# Substitutions in a minibinder against IS66 family insertion sequence element accessory protein TnpB

Target sequence: MLINSRQKVYLAVGATDLRRAVDGLAAIVQLDFELSPFEPCLFAFCNRQRNKVKILEWSERGFWLHYFRLDKGRLPWPAEGAEVNPLDITLQDLRWLLEGIPLRPAEQRLIKTPKYAL

Starting binder: MKKKPKIPPSVLEDPPYPGRPNVDVGLFVDFETEEVYIRIRDKDGNIGEYVIPIEEYDDEEIDELIEEFIKLVKSQ

Predicted complex (target, then binder):
Amino acid sequence: MLINSRQKVYLAVGATDLRRAVDGLAAIVQLDFELSPFEPCLFAFCNRQRNKVKILEWSERGFWLHYFRLDKGRLPWPAEGAEVNPLDITLQDLRWLLEGIPLRPAEQRLIKTPKYAL
Amino acid sequence: MKKKPKIPPSVLEDPPYPGRPNVDVGLFVDFETEEVYIRIRDKDGNIGEYVIPIEEYDDEEIDELIEEFIKLVKSQ
């Protein structure tokens, strides 16, 4: 499908201070991740309580900020120290995570071109 | 006058995922029009759309403003 073939998604491992939004998250992308917030990428962040997610996306002439809040429960967001930060994941991985499904192991997050035909 | 959409589309414009008690907010800070567009979809599927001038955007207070708009969606 067109939307899943080229979309870059970077996930911030561990807790992020979400008291700021567009400007604060763009600063994290530039300063902590050493990436450009102006790339056509999604940058996903979660708070310490794991009930709030902010996703930063540059689009043509401005920033989308996606704000997602659970009323109950916690997302199974990857903990600090468990993996490289930021993680390069698929858009589908992000959608599953937002539904409460943990990230697949790193080797299972590959692009769909296996060594053997399926 | 242009026929194009007011704001660029987002890859996350799909409906909220079923089965989660959540609020889903999209906010676009538009540097060309100097406006901030806010779209809210509550847990019941009600949609609210709001626009504020970019000078009213405050990075440290936007969450409180979003919560105020969420209340308006339910009152509609």

All structures here are modeled, so every effect on binding is a prediction rather than a measurement.

## 1. V25P+L27N+R39K

In the starting binder, the first template, Val25 and Leu27 make backbone hydrogen bonds with target Tyr67 and Leu65 and pack against them. Binder Arg39 has no stable contact. Benchmarked against the template, the variant ranks far lower for predicted binding. No reliable binding mode emerges. Proline lacks the amide hydrogen used in strand pairing, and asparagine is a poor hydrophobic partner, so both may undermine the strand.

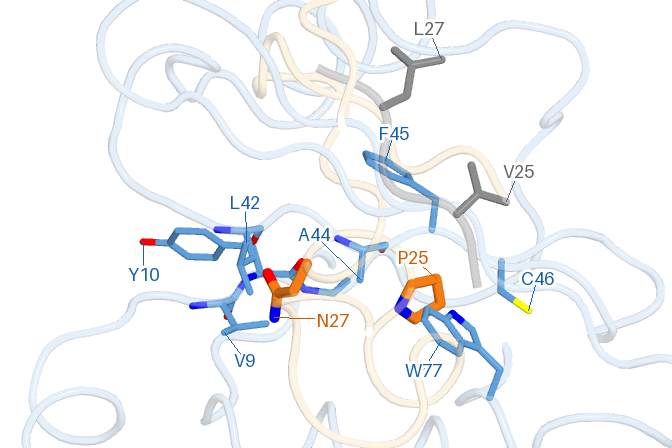
V25P+L27N overlaid on the template's pose near target Leu42 and Phe45, with old side chains gray, new ones orange and target residues blue. Here and below, any dashes link polar atoms that lie close in one sampled model; the text counts only contacts that most of the models share.

## 2. F28L+K43Y+Y57L

Binder Phe28 lies across target Arg61 through Trp64, Lys43 grazes target Asp71, and Tyr57 touches target Val22 and hydrogen-bonds to its backbone. These substitutions are predicted to make binding much weaker. Binder Leu28 reaches only target Trp64, and the other two lose contact. Leucine probably cannot replace either the broad ring or the tyrosine hydroxyl.

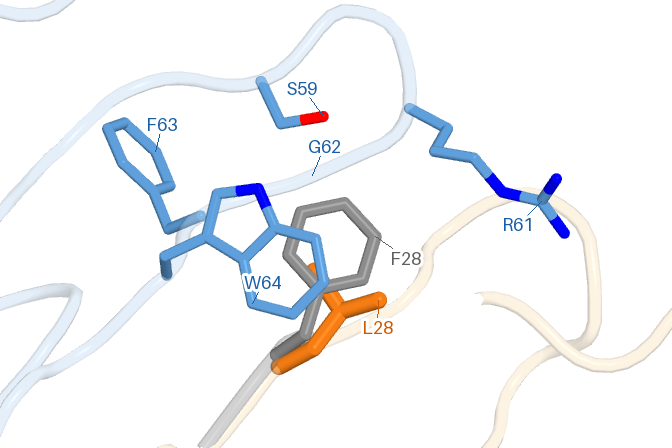
F28L beside target Arg61, Gly62, Phe63 and Trp64.

## 3. P8I+V29A+E60Y

Binder Pro8 rests on target Ser59 through Arg61, Val29 pairs with target Phe63, and Glu60 skims target Arg19 and Arg20. The prediction: likely a far poorer binder than the template. The complex cannot be modeled with confidence. Losing proline's rigidity and valine's strand preference may both contribute.

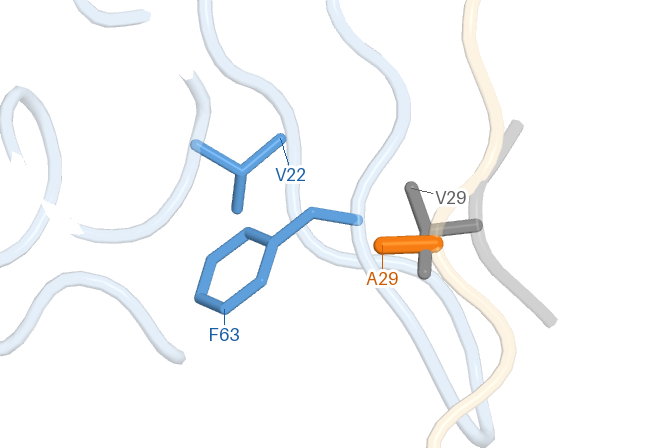
V29A with target Val22 and Phe63.

## 4. P9Q+D30N+D63E

Binder Pro9 makes a backbone hydrogen bond to target Ser59. Binder Asp30 forms a salt bridge with target Arg61, as Asp63 does with target Lys52 and Lys54. The variant ranks far below the template for computed binding. The binder shifts: its Gln9 disengages, Asn30 loses the bridge, and Glu63 reaches target Lys52, Tyr67 and Arg69. Removing a charge beside target Arg61 is one plausible cost.

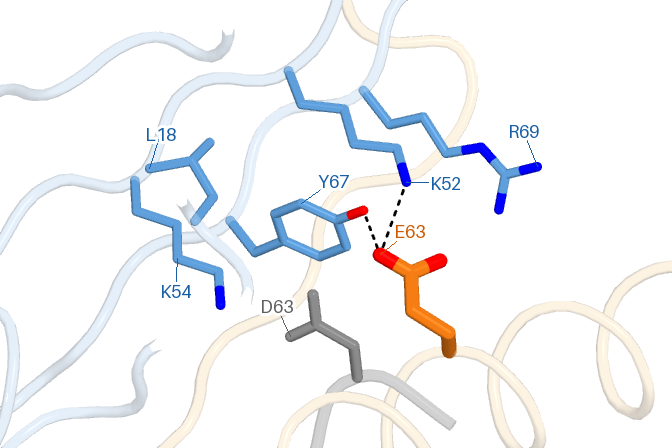
D63E among target Lys52, Lys54, Tyr67 and Arg69.

## 5. D14I+K43Q+E60Y

Binder Asp14 has no lasting contact, while Lys43 brushes target Asp71 and Glu60 brushes target Arg19 and Arg20. Adding these substitutions is expected to weaken binding greatly. None of the new residues engages, the pose moves, and binder Asp59 lets go of target Ala21. The edited residues' contacts do not explain so large a loss.

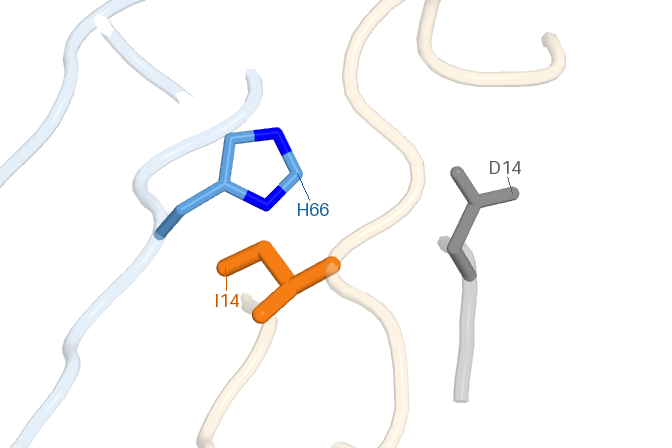
D14I near target His66, with the old binder overlaid on the new pose.

## 6. E13Y+G19S

Neither Glu13 nor Gly19 in the binder's loop contacts the target consistently. As modeled, this is likely a poorer binder than the template. Binder Tyr13 meets target His66 and Ser19 just reaches target Glu99, while binder Tyr37 leaves target Trp64. That exchange may be unfavorable, but the cause is unclear.

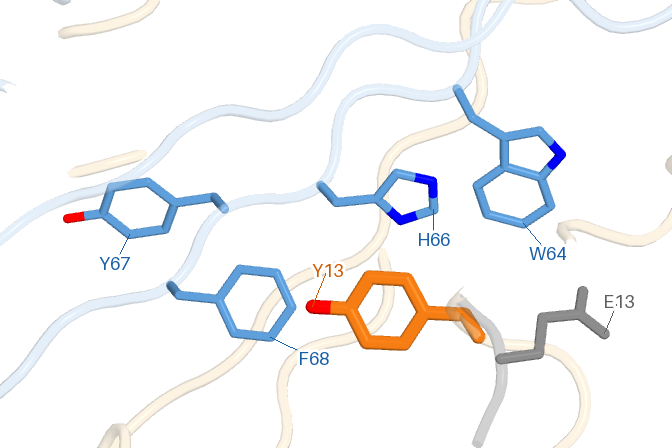
E13Y beside target Trp64, His66 and Phe68.

## 7. D30L+Y57F+D59Y

Binder Asp30 pairs with target Arg61, and Tyr57 hydrogen-bonds to target Val22. Binder Asp59 bridges to target Arg20 and hydrogen-bonds to the target backbone from Ala21 through Gly24. Against the template, predicted binding ranks far lower. Binder Leu30 keeps only a glancing contact, Phe57 detaches, and Tyr59 lies against target Ala21, Val22 and Leu65. Packing apparently cannot repay the lost polar network.

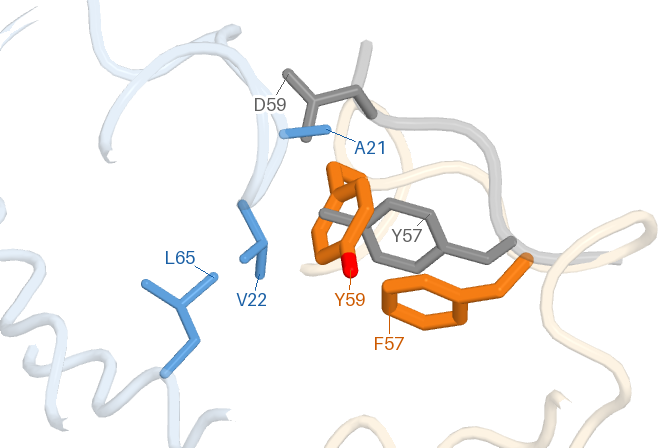
D59Y+Y57F near target Ala21, Val22 and Leu65, with the old binder overlaid on the new pose.

## 8. S10V+L27K+D59W

Binder Ser10 hydrogen-bonds to target Glu57 and His66, Leu27 pairs with target Leu65, and Asp59 grips target Arg20 through Gly24. These substitutions should make modeled binding much weaker. The variant has no dependable placement on the target. Likely liabilities are the lost hydroxyl, a charge at a hydrophobic strand position, and a bulky ring replacing a compact hydrogen-bond acceptor.

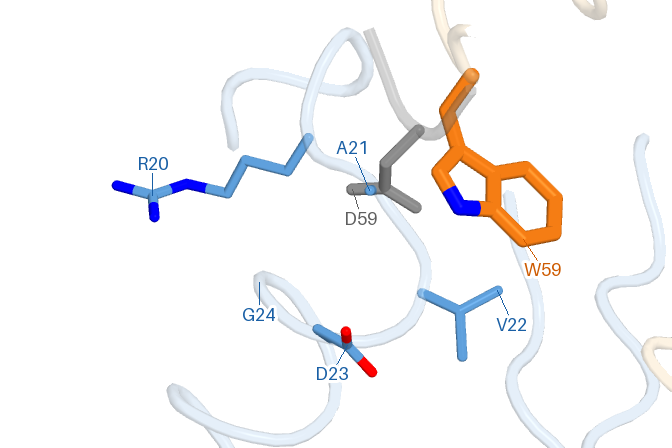
D59W beside target Arg20 through Gly24.

## 9. F28D+D59E+I70V

Binder Phe28 covers target Arg61 through Trp64, Asp59 sits where the target helix begins at Val22, and Ile70 grazes target Arg69. The computed outcome: likely a much poorer binder than the template. No convincing complex results. Aspartate removes an aromatic surface, and glutamate may be too long to cap the helix.

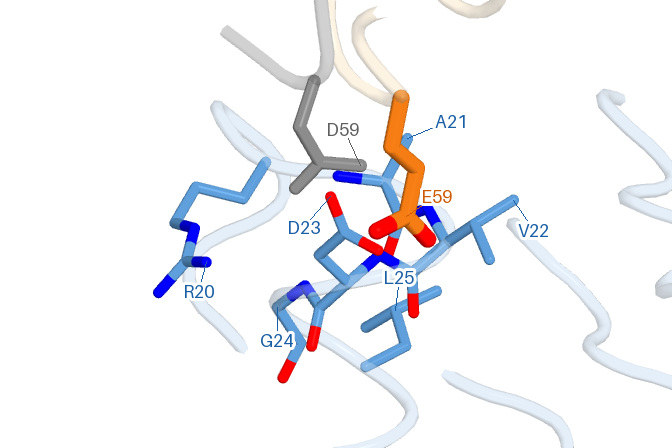
D59E overlaid on the template's pose beside target Arg20 through Leu25.

## 10. N22D+R39K

Binder Asn22 leans on target Phe68, and binder Arg39 has no regular target partner. Benchmarked against the template, the variant ranks far lower for predicted binding. Binder Asp22 hydrogen-bonds to the backbone of target Asp71, close to its like charge, while binder Lys6 and Pro8 lose target Arg61. Repulsion or an indirect effect of R39K could contribute, but the two substitutions are not separated.

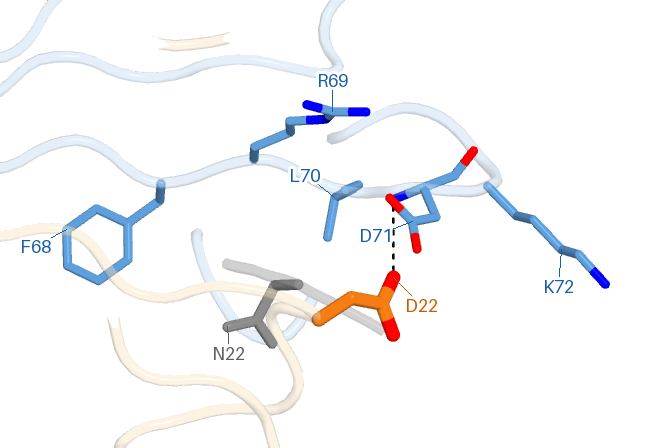
N22D alongside target Phe68 through Lys72.

## 11. E13I+N22Q+V25T

Binder Glu13 is unengaged, Asn22 touches target Phe68, and Val25 pairs with target Tyr67. Adding this set is predicted to weaken binding sharply. Binder Ile13 stays free, Gln22 moves to target Asp71, and Thr25 preserves the pairing. The pose shifts and binder Lys6 and Pro8 release target Arg61, which may matter more than the local changes.

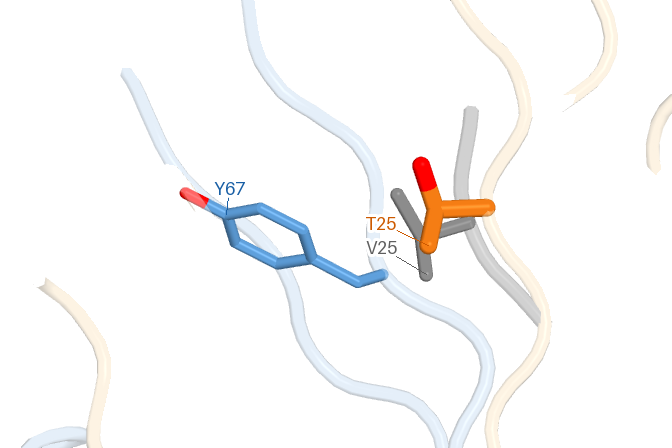
V25T against target Tyr67.

## 12. E13Y+D24M+G26N

Binder Glu13 lacks a steady partner, Asp24 skims target Tyr67 and Phe68, and Gly26 skims target Trp64 through His66. The prediction: likely a better binder than the template. Binder Tyr13 and Asn26 both pack against target Trp64, and Asn26 also touches and hydrogen-bonds to target His66. Binder Met24 only brushes target Tyr67. Filling the space left by glycine plausibly helps, though no substitution is isolated. All three carry forward in the new template.

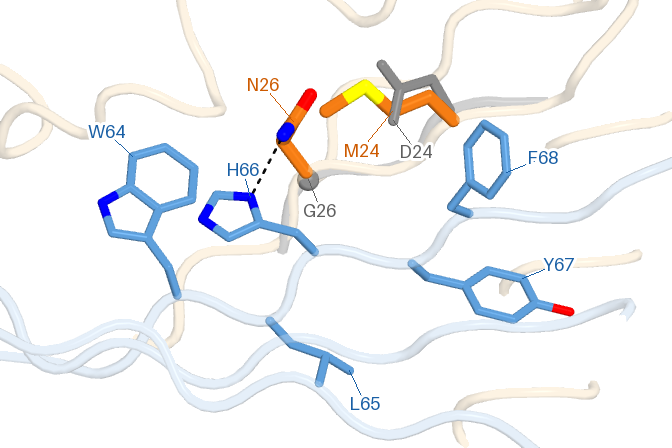
G26N+D24M along target Trp64 through Phe68.

## 13. S10W+R20N

Binder Ser10 hydrogen-bonds to target Glu57 and His66, while binder Arg20 lightly touches target Lys72 and Glu99. The variant ranks far below the new template for modeled binding. Binder Trp10 merely grazes target Trp64, although Asn20 engages target Leu98 and Glu99. As with S10V, the result suggests that this site suits a small hydroxyl side chain.

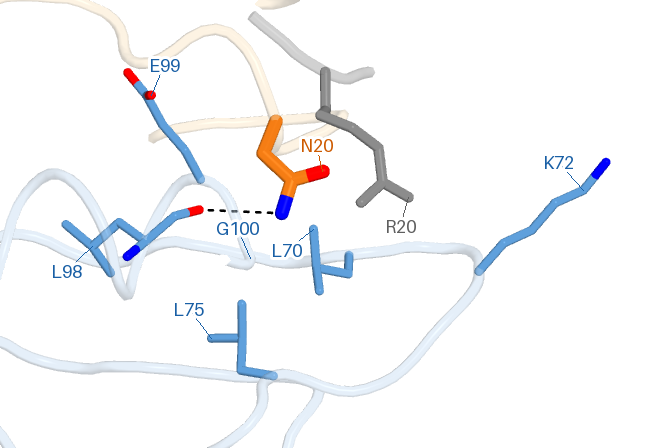
R20N near target Lys72, Leu98 and Glu99.

## 14. F28Y+F31D+I70L

Binder Phe28 spans target Arg61 through Trp64, and Ile70 brushes target Arg69. Binder Phe31 nestles against target Trp58, Gly62 and Phe63 and pairs with the Arg61 backbone. These substitutions are expected to make binding far weaker. Binder Tyr28 keeps most packing and hydrogen-bonds to target Gly62, Leu70 changes little, and Asp31 disengages. Losing the Phe31 ring seems the likeliest cause.

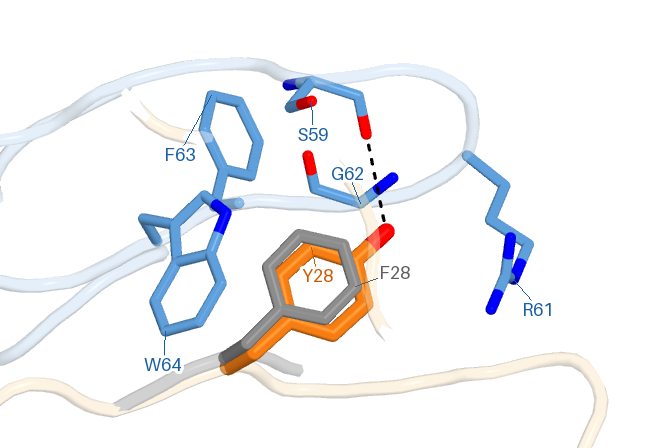
F28Y with target Gly62, Phe63 and Trp64.

## 15. K6S+P8S+Y17W

Binder Lys6 makes a backbone hydrogen bond to target Arg61, Pro8 covers target Ser59 through Arg61, and Tyr17 touches target Leu98. As computed, this is likely a far poorer binder than the template. Binder Ser6 detaches, Ser8 scarcely reaches target Trp64, and Trp17 moves to target Glu99. The serines probably loosen a loop that proline holds against the target's turn.

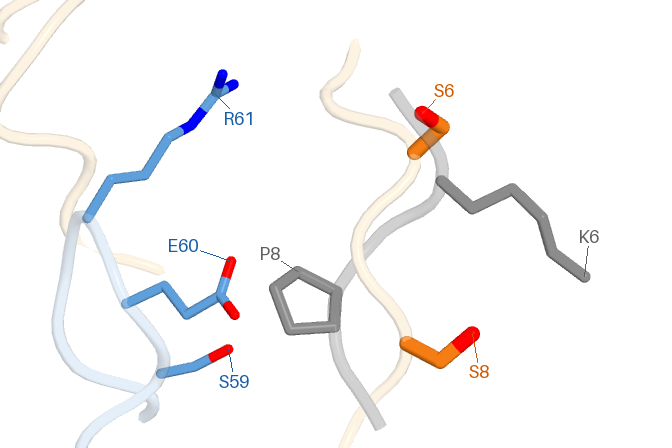
P8S+K6S beside target Ser59, Glu60 and Arg61.

## 16. G19S+N22D

Binder Gly19 has no stable contact, and Asn22 rests on target Phe68 and Leu70. Benchmarked against the template, the variant ranks higher for predicted binding, and both substitutions are kept. Binder Ser19 hydrogen-bonds to target Glu99, Asp22 bonds to the backbones of target Arg69 and Asp71, and Pro18 gains target Phe68 and Leu98. These gains seem to outweigh repulsion from target Asp71. Each substitution appears earlier in a losing variant (6 and 10), so the benefit may depend on their pairing or on the changed background.

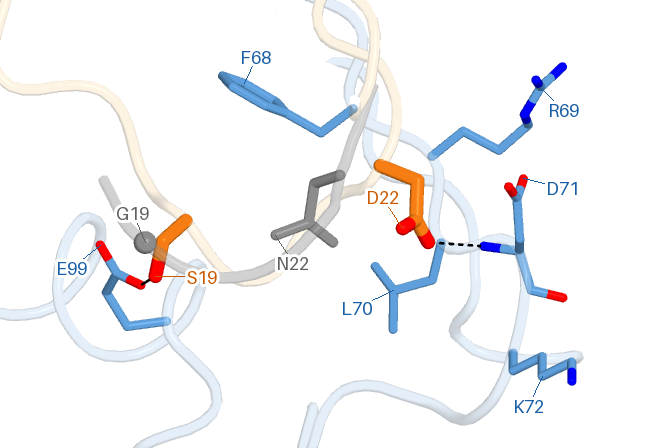
N22D+G19S with target Arg69, Asp71 and Glu99.

## 17. V11I+P21I+M24E

Binder Val11 contacts target Gln7, Leu91 and Arg95, while Pro21 and Met24 lie on target Phe68. Adding these substitutions should make predicted binding weaker. Binder Ile11 switches to target Glu57, and Ile21 and Glu24 retain target Phe68. Binder Arg20 and Asp22 lose hydrogen bonds to target Glu99 and Asp71, perhaps because the proline between them sets the loop's shape.

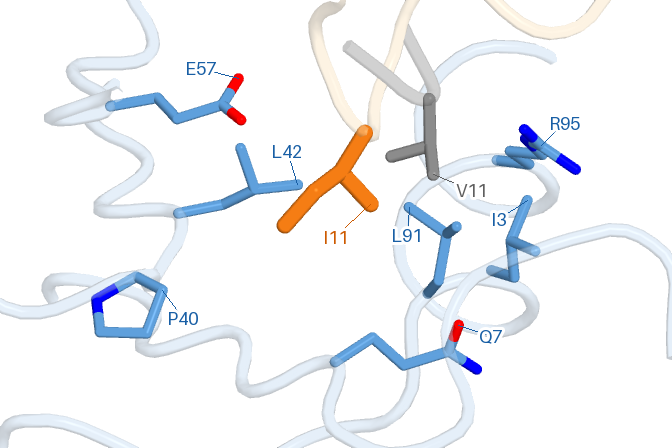
V11I among target Gln7, Glu57, Leu91 and Arg95.

## 18. R20G+D22A+D59E

Binder Arg20 contacts target Leu70 and Glu99, Asp22 bonds to target Arg69 and Asp71, and Asp59 caps the target helix. The prediction: likely a much poorer binder than the template. Binder Gly20 loses contact, Ala22 only packs against target Phe68 and Leu70, and Glu59 keeps just target Ala21. Lost hydrogen bonds at both sites probably matter, and retaining the charge does not preserve the cap.

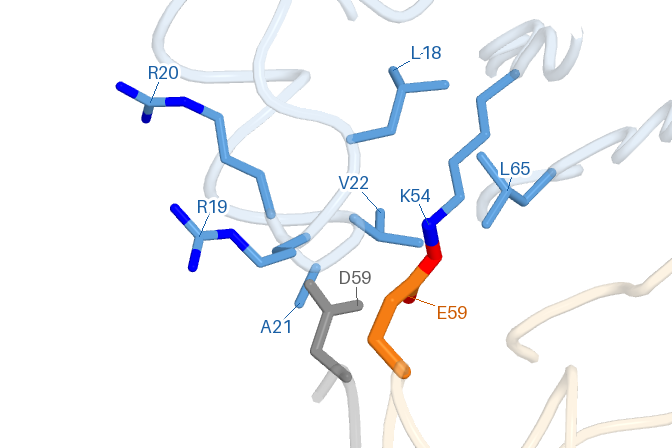
D59E near target Arg20, Ala21 and Val22, with the old binder overlaid on the new pose.

## 19. V11Q+R20K+F31T

Binder Val11 touches target Gln7, Leu91 and Arg95, Arg20 meets target Leu70 and Glu99, and Phe31 fits against target Trp58 and Arg61 through Phe63. Computed binding ranks far below the template's. Binder Gln11 reaches target Leu42 and Glu57, and Lys20 adds target Leu75 and Gly100, but Thr31 holds only target Arg61. As with F31D, lost aromatic packing is a plausible cause.

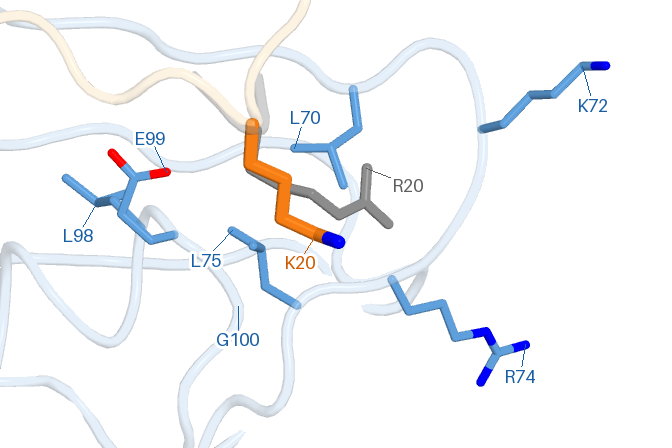
R20K with target Leu70, Leu75, Glu99 and Gly100.

## The resulting design

Variant 16, carrying E13Y+G19S+N22D+D24M+G26N, is the best overall and is predicted to bind far better than the start.

Final sequence: MKKKPKIPPSVLYDPPYPSRPDVMVNLFVDFETEEVYIRIRDKDGNIGEYVIPIEEYDDEEIDELIEEFIKLVKSQ

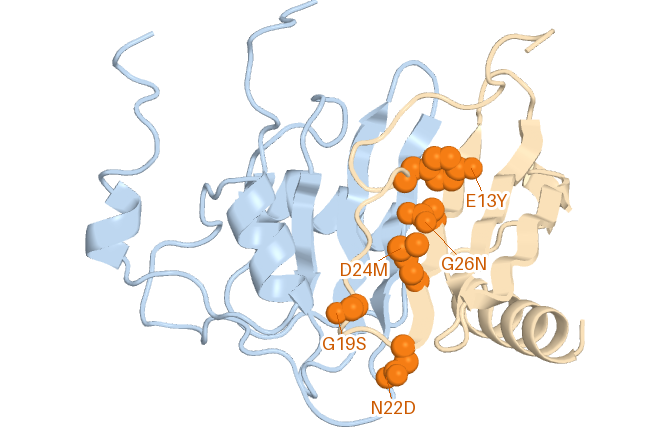
The final complex, with the target pale blue, the binder pale orange and side chains that differ from the start as orange spheres.

## What this target wants

Because substitutions come in groups, individual preferences are inferred. The predictions favor a binder strand, positions 22 to 29, paired with target Phe63 through Arg69, with hydrophobic Val25 and Leu27. Binder Phe28 and Phe31 supply aromatic packing around the target's turn, and acidic Asp30 and Glu32 complement target Arg61.

They also favor binder Pro8 against that turn, a small Ser10 between target Glu57 and His66, and a short, acidic Asp59 with Tyr57 at the target helix's start. The gains come with binder Tyr13 and Asn26 around target Trp64 and His66, alongside Met24, and with Ser19 and Asp22 together hydrogen-bonding to target Glu99, Arg69 and Asp71.

In the binder, the predictions disfavor proline or polar residues at 25 and 27, loss of the rings at 28 and 31, hydrophobic residues at 10, an uncharged 30, and anything larger than aspartate at 59, even glutamate.